# Nanobody recognition of HypA from Aquifex aeolicus

The target is HypA from *Aquifex aeolicus*, a maturation factor that helps deliver nickel to hydrogenases. Its binding site comprises a helix face, a neighbouring β-strand and the tail that follows it.

Target sequence: MHEFSIVQSLLTLIEDYARENNAKSVTKVVVSIGVLSGVEPHLLEMAFNTFKEGTVAEKAELIMEIEKLKIKCMDCGKESEKEELNMLCPGCGSLNTQIISGQDMFLKSLELEVD

Starting nanobody: EVQLVESGGGLVQAGGSLRLSCAASGFTTNIINDGWYRQAPGKQRVVVASIYSNGIQFYANSVKGRFTISRDNAKNTVYLQMNSLKPEDTAVYYCARRWIERGREEGSWGQGTQVTVSS

The predicted pose of the binder on its target:
């Protein structure tokens, strides 16, 4: 996947939020990276550190939180955190499950210097 | 009409904790965000933390790692957990909600709750 494109979109979003909050700078960016997102953390970090130059986030620390696969069984209702990347319900053995986390990469929070 | 009522303020010693609550009444759709602001005597009202409808959270650097904003949608209530309080956190704390109504951005403020942190 295009970690460079992801970071450019992220920095645009960060700048919009910083402007809405009259921030002087962004000091921390926290993202969630799902294990099934296709986003490689090392590449994302390299891209972030490259493209943040000259932006409101130039001095920001990037914090990447890896989000485990979590499923909900539609047969028994259990929610389970999975270490193995399969869709099997550990409670009842059903394959009728839905992903509830671990599939996406998203912005969680920002820390702003607002004076 | 949207009304916001803050509670949970008070006097606390430095290093202590408080949890502020902001109960919203009146129905709003298309909520943009909810936020906590504070105003110290003689100062301008400044943002402390906010939470957008999509869950993204914002914090002023001055409260980094000490304050946490959260929202309980079932109770239509926004919280500010304040830990490791310092005397410089002394202020009136206000909650605010922004939303879109008939294509226009609207906002409402609570009346405020006093937080006093003694050294």
């Amino acid at each position: 996947m295009h970690e460079f494109s992801i970071v450019q979109s992220l920095l645009t979003l960060i700048e919009d939020y910083a402007r809405e909050n009259n921030a002087k700078s962004v000091t921390k960016v926290v993202v969630s990276i799902g294990v099934l997102s296709g986003v490689e953390p090392h590449l994302l970090e390299m891209a972030f550190n490259t493209f943040k130059e000259g932006t409101v986030a130039e001095k920001a620390e990037l914090i990447m939180e890896i989000e485990k696969l979590k499923i909900k069984c539609m047969d028994c209702g259990k929610e389970s955190e999975k270490e193995e990347l399969n869709m099997l319900c550990p409670g009842c053995g059903s394959l009728n499950t839905q992903i509830i986390s671990g599939q996406d990469m998203f912005l969680k929070s920002l820390e702003l210097e607002v004076d | 009409e949207v009304q916001l009522v803050e509670s949970g303020g008070g006097l606390v010693q430095a290093g202590g904790s408080l949890r502020l609550s902001c109960a919203a009444s009146g129905f709003t759709t298309n909520i943009i965000n909810d936020g906590w602001y504070r105003q110290a005597p003689g100062k301008q009202r400044v943002v402390v933390a906010s939470i957008y409808s999509n869950g993204i959270q914002f914090y002023a650097n001055s409260v980094k790692g000490r304050f946490t904003i959260s929202r309980d949608n079932a109770k239509n209530t926004v919280y500010l957990q304040m830990n490791s309080l310092k005397p410089e956190d002394t202020a009136v704390y206000y909650c605010a909600r922004r939303w879109i109504e008939r294509g226009r951005e609207e906002g409402s403020w609570g009346q405020g709750t006093q937080v006093t942190v003694s050294s």

Numbering is sequential along each chain and follows no antibody scheme. All structures and binding outcomes here are computed, and none has been tested experimentally.

In the starting design, binder Gln57 and Tyr59 of CDR2 and framework Asn61 form backbone hydrogen bonds along the target strand at Lys108, Leu110 and Leu112. Binder Tyr52, Ile56 and Phe58 gather around Tyr17 of the target helix, while Arg98 of CDR3 forms a salt bridge with target Glu20. Each candidate is made from, and compared with, the best design so far, called the working design.

## 1. p.Ile56Gln

If the binder is edited by p.Ile56Gln, it is predicted to bind far less strongly. Binder Ile56 rests against target Tyr17 and Leu107, whereas the glutamine variant cannot be placed reliably on the target. A polar amide probably suits this hydrophobic patch poorly. Ile56 stays.

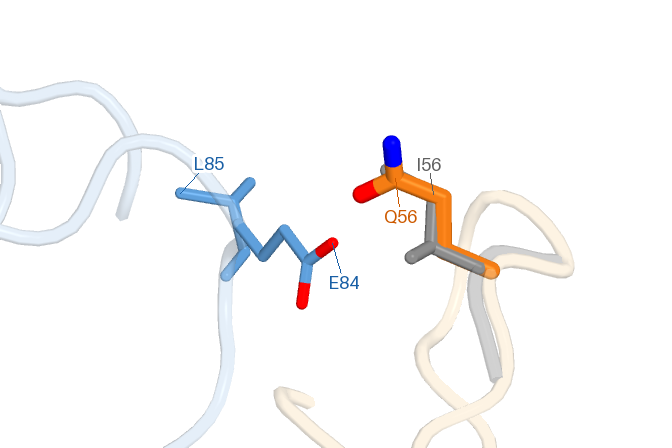
The p.Ile56Gln site, with the old binder laid onto the new pose, shows the old side chain in gray, the new one in orange, and target Glu84 and Leu85 in blue. Throughout, dashed lines are the polar contacts of just the one model drawn; a bond that most other predictions lack is treated as absent in the text.

## 2. p.Gln57Glu

The p.Gln57Glu variant is modelled as binding more tightly than the working design. Both residues make the same backbone hydrogen bonds to target Lys108 and Leu110. A negative charge near that lysine might help, but no salt bridge appears, and the contacts leave the gain unexplained. This candidate becomes the working design.

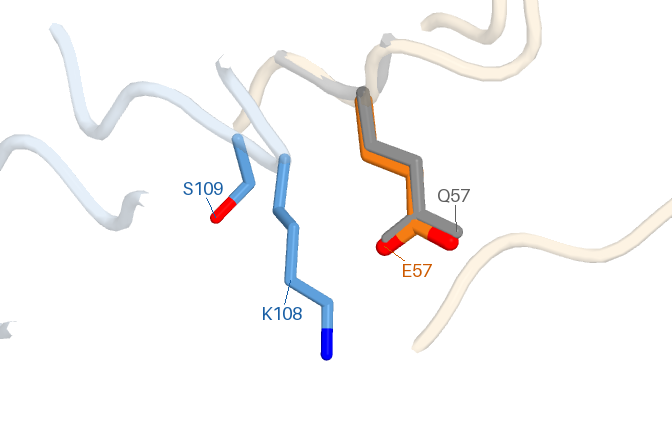
The p.Gln57Glu mutation is shown beside target Lys108 and Ser109.

## 3. p.Ile56Leu

When p.Ile56Leu is introduced, predicted binding holds steady. Leucine keeps the contacts with target Tyr17 and Leu107 and extends to Lys108 and Ser109, while binder Val46 meets target Asp115. However, target Glu20 loses its salt bridge with binder Arg98 and its packing against binder Tyr52. Gains and losses may cancel, and the working design is unchanged.

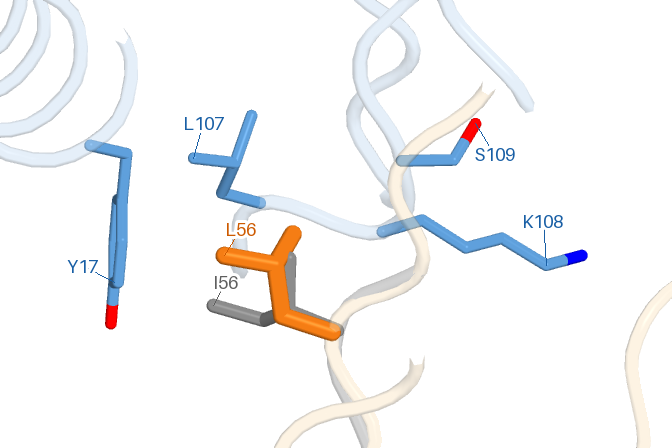
The p.Ile56Leu mutation is shown with target Tyr17, Leu107, Lys108 and Ser109.

## 4. p.Phe58Val

It seems from the prediction that p.Phe58Val is highly favorable to binding. Binder Phe58 lies against target Tyr17, Leu110 and Leu112. Valine keeps only the leucine contacts, and binder Tyr52 gains a hydrogen bond to target Asn21. A compact, β-branched residue plausibly suits the paired strand and lets its neighbours settle against the helix. Val58 is carried forward.

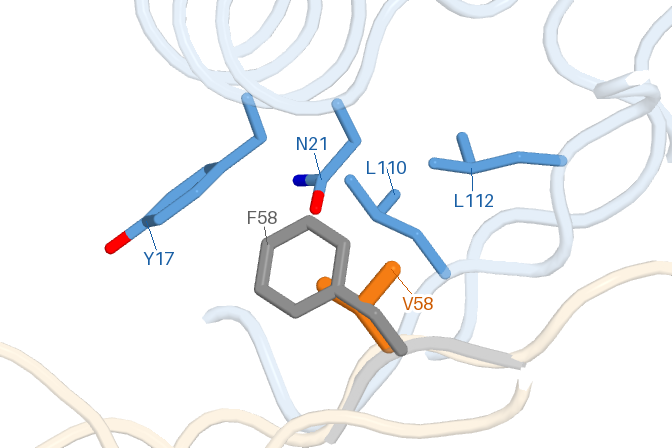
Target Tyr17, Asn21, Leu110 and Leu112 are drawn around p.Phe58Val.

## 5. p.Tyr52Ser

The expectation is that p.Tyr52Ser weakens binding. This CDR2 tyrosine lies against target Tyr17 and Glu20 and hydrogen-bonds to Glu20 and Asn21. Serine merely grazes Tyr17, apparently too short to deliver its hydroxyl to the helix. Binder Val58 gains contact with target Tyr17, while binder Val47 leaves target Val114. Tyr52 is retained.

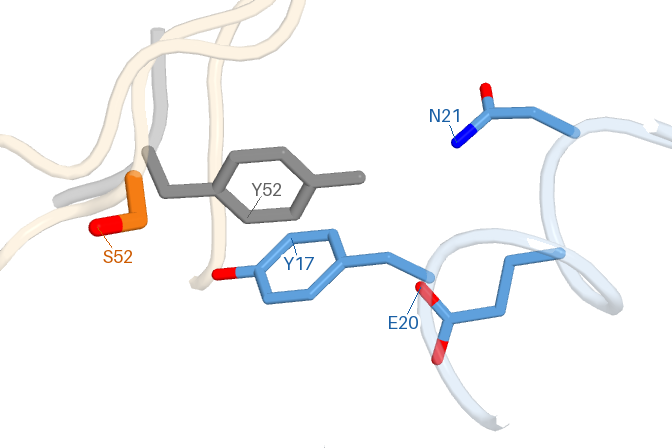
The p.Tyr52Ser mutation is shown with target Tyr17, Glu20 and Asn21.

## 6. p.Asn54Phe

If the working design receives p.Asn54Phe, it is expected to bind far less strongly. Asn54 of CDR2, hydrogen-bonded to target Tyr17 at the start, only brushes it in the working design. With phenylalanine, no trustworthy binding arrangement emerges. The loop may need a small polar residue here, though so light a contact does not explain so large a loss. Asn54 stays.

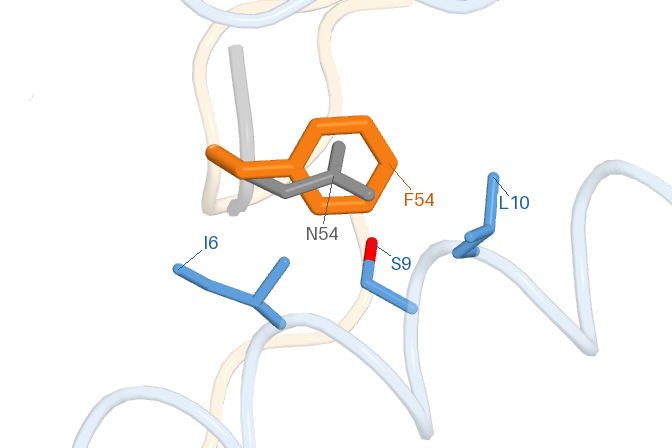
The p.Asn54Phe site is shown with the old binder laid onto the new pose, alongside target Ile6, Ser9 and Leu10.

## 7. p.Val58Ile

The p.Val58Ile variant is predicted to bind about as tightly as the working design. Isoleucine retains target Leu110 and Leu112 and also reaches Tyr17. Binder Val46 gains target Asp115, but packing lapses between binder Val47, Tyr52 and Lys64 and target Val114, Glu20 and Glu111, respectively. Shared β-branching may explain the tolerance. Val58 remains.

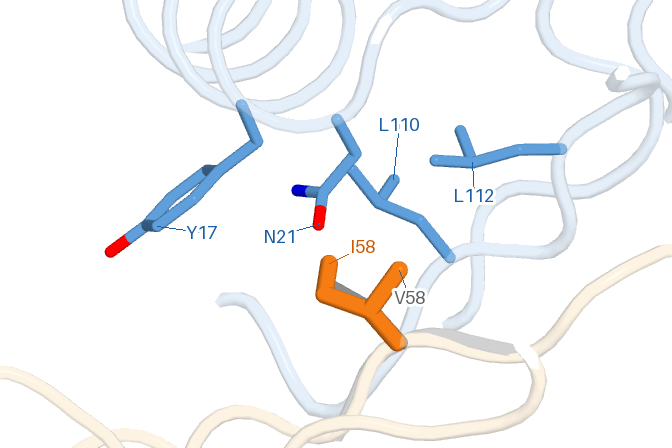
The p.Val58Ile mutation appears among target Tyr17, Asn21, Leu110 and Leu112.

## 8. p.Ile56Tyr

When p.Ile56Tyr is introduced, computed binding declines sharply. The ring keeps target Tyr17 and Leu107 and spreads over Lys108, Ser109 and Leu110. Binder Arg98 adds packing against target Glu20, while binder Tyr52 loses its hydrogen bond to target Asn21. Wider contact may fail to repay the cost of bringing a polar hydroxyl into a hydrophobic patch. The mutation is dropped.

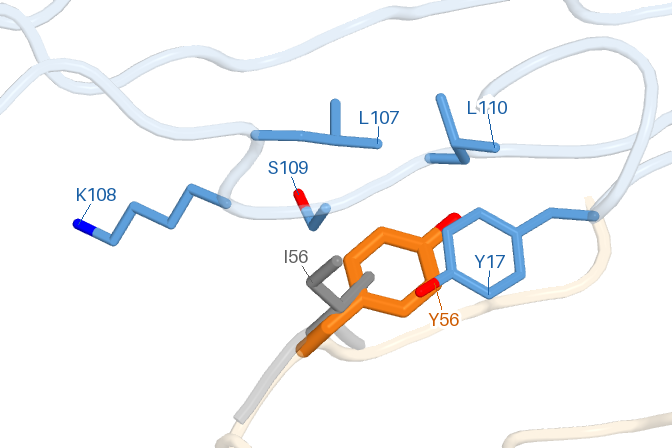
The p.Ile56Tyr mutation is shown with target Tyr17 and Leu107 through Leu110.

## 9. p.Ile56Phe

In the model, p.Ile56Phe seems inconsequential for binding. Phenylalanine extends isoleucine's contacts just as tyrosine does, and binder Arg98 again adds packing against target Glu20. Binder Tyr52 loses both its bond to target Asn21 and its packing against Glu20. Since the rings make such similar contacts, the comparison points to tyrosine's hydroxyl, more than its bulk, as the liability. Ile56 stays.

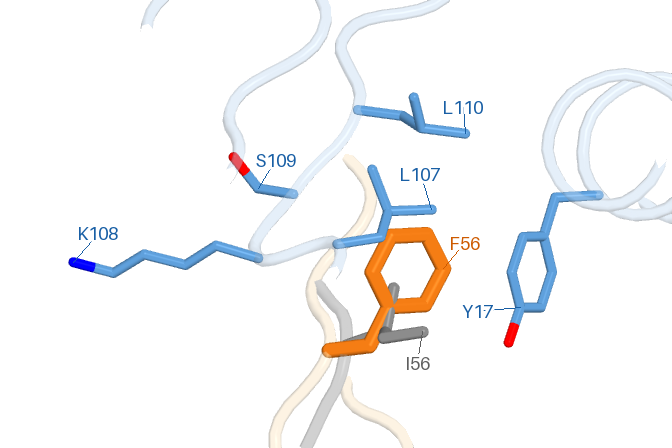
Target Tyr17 and Leu107 through Leu110 are drawn around p.Ile56Phe.

## 10. p.Gly55Trp

The prediction is that p.Gly55Trp leaves binding essentially unchanged. At this CDR2 position, glycine and tryptophan alike only skim target Lys108, suggesting that the added ring lies outside the interface. Binder Asn61 shifts its packing from target Thr27 to Glu111. Gly55 is kept.

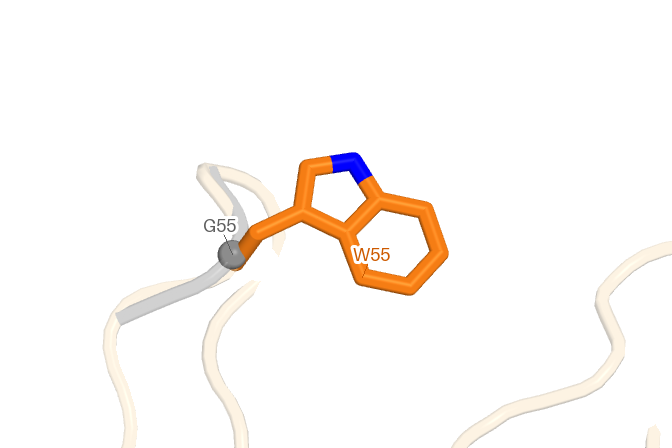
The p.Gly55Trp mutation is shown with no target residue close enough to draw.

## 11. p.Tyr52Val

If the binder is edited by p.Tyr52Val, it is predicted to bind less strongly. Valine still meets target Tyr17 but gives up tyrosine's contacts with Glu20 and Asn21. Binder Asn33 gains a hydrogen bond to target Glu20, and binder Val47 leaves target Val114. Together with serine, this suggests that position 52 needs both reach and a polar tip. Tyr52 remains.

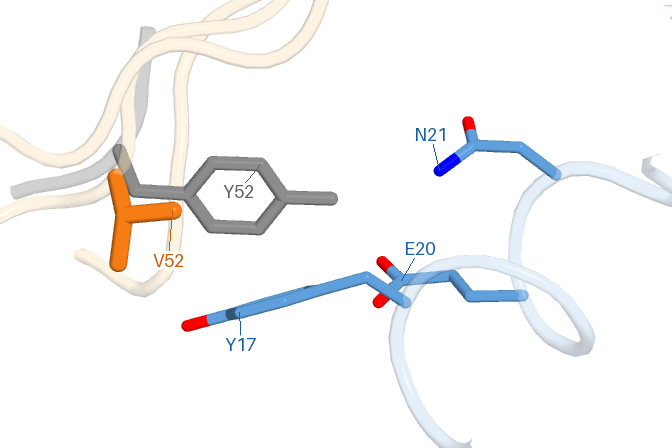
The p.Tyr52Val mutation appears beside target Tyr17, Glu20 and Asn21.

## 12. p.Arg98Asn

The p.Arg98Asn variant is modelled as binding far less tightly than the working design. The CDR3 salt bridge to target Glu20 disappears, and asparagine finds no lasting partner. Binder Glu105 now lies near target Glu20, so repulsion probably replaces attraction. Binder Asn61 and Lys64 also lose their packing against target Thr27 and Glu111. Arg98 is retained.

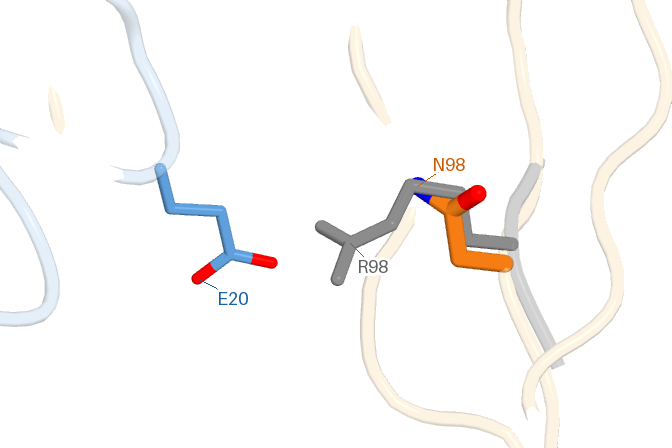
The p.Arg98Asn mutation is shown with target Glu20.

## 13. p.Glu57Tyr

When p.Glu57Tyr is introduced, predicted binding stays about level. The backbone bonds to target Lys108 and Leu110 persist. Binder Val46 gains target Asp115, while binder Val47 and Asn61 lose packing against target Val114 and Thr27. Because a neutral ring matches glutamate, negative charge appears unnecessary here. Glu57 stays.

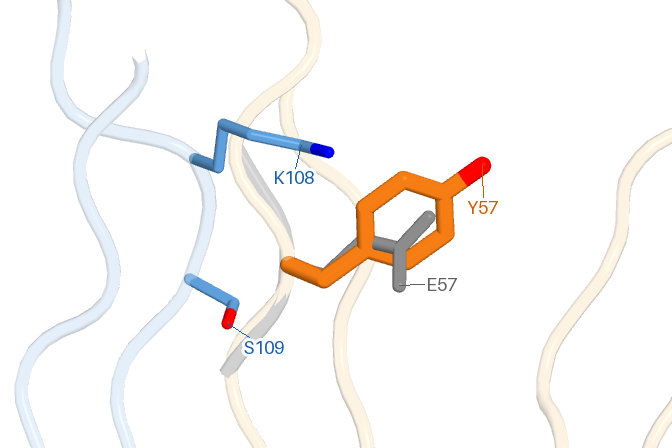
Target Lys108 and Ser109 are drawn beside p.Glu57Tyr.

## 14. p.Val58Met

It seems that p.Val58Met is unfavorable to computed binding. Methionine keeps target Leu110 and Leu112 and adds Tyr17, and binder Arg98 gains packing against target Glu20. Isoleucine reaches Tyr17 without penalty, so that contact alone cannot explain the decline. More plausibly, methionine, like phenylalanine, lacks the β-branched shape that suits this strand position. Val58 is kept.

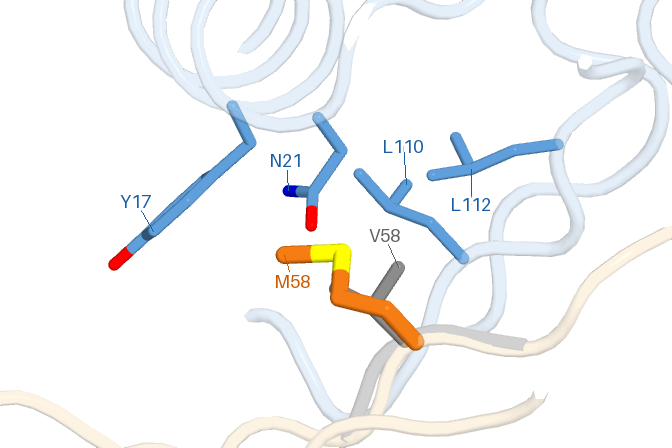
The p.Val58Met mutation is shown with target Tyr17, Asn21, Leu110 and Leu112.

## 15. p.Ile56Leu

The expectation is that p.Ile56Leu, now alongside Val58, strengthens binding slightly. Leucine again adds target Lys108 and Ser109 to Tyr17 and Leu107. Unlike in candidate 3, no contacts are lost elsewhere, and binder Arg98 keeps its salt bridge. The smaller residue at binder position 58 may leave room for leucine to settle. The mutation is adopted.

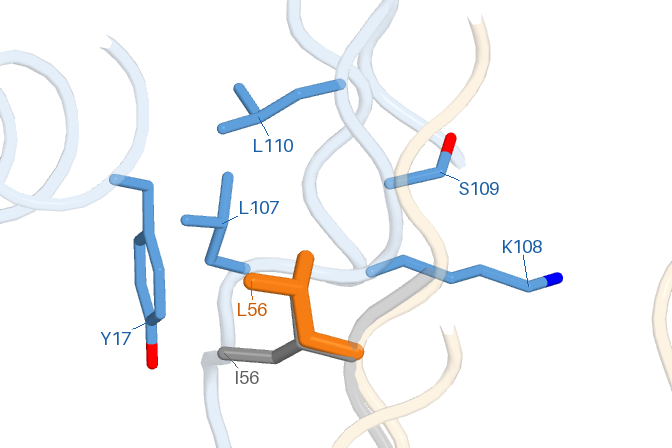
The p.Ile56Leu mutation appears with target Tyr17 and Leu107 through Leu110.

## What HypA asks of a binder

The best design is candidate 15, p.Ile56Leu/p.Gln57Glu/p.Phe58Val. It is predicted to bind far better than the start, with a confidently modelled interface.

Final sequence: EVQLVESGGGLVQAGGSLRLSCAASGFTTNIINDGWYRQAPGKQRVVVASIYSNGLEVYANSVKGRFTISRDNAKNTVYLQMNSLKPEDTAVYYCARRWIERGREEGSWGQGTQVTVSS

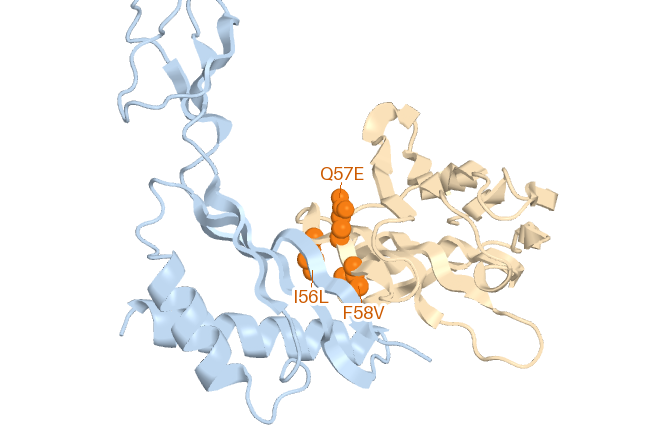
The whole final complex shows the target in pale blue, the binder in pale orange, and the side chains that differ from the start as orange spheres.

The predictions favor a binder that pairs with the target strand through the backbone of positions 57, 59 and 61, with framework contacts at the margins. Position 57 accepts glutamate or tyrosine. Position 58 does best with β-branched valine or isoleucine over target Leu110 and Leu112. Position 56 calls for a nonpolar side chain against target Tyr17 and Leu107, with leucine slightly ahead once Val58 is present.

At the helix, the predictions favor binder Tyr52 reaching target Glu20 and Asn21, binder Asn54 beside target Tyr17, and binder Arg98 countering the charge of Glu20. Bulk at binder position 55 is tolerated without benefit. The models argue against glutamine or tyrosine at 56, phenylalanine or methionine at 58, phenylalanine at 54, short side chains at 52, and removing the positive charge at 98.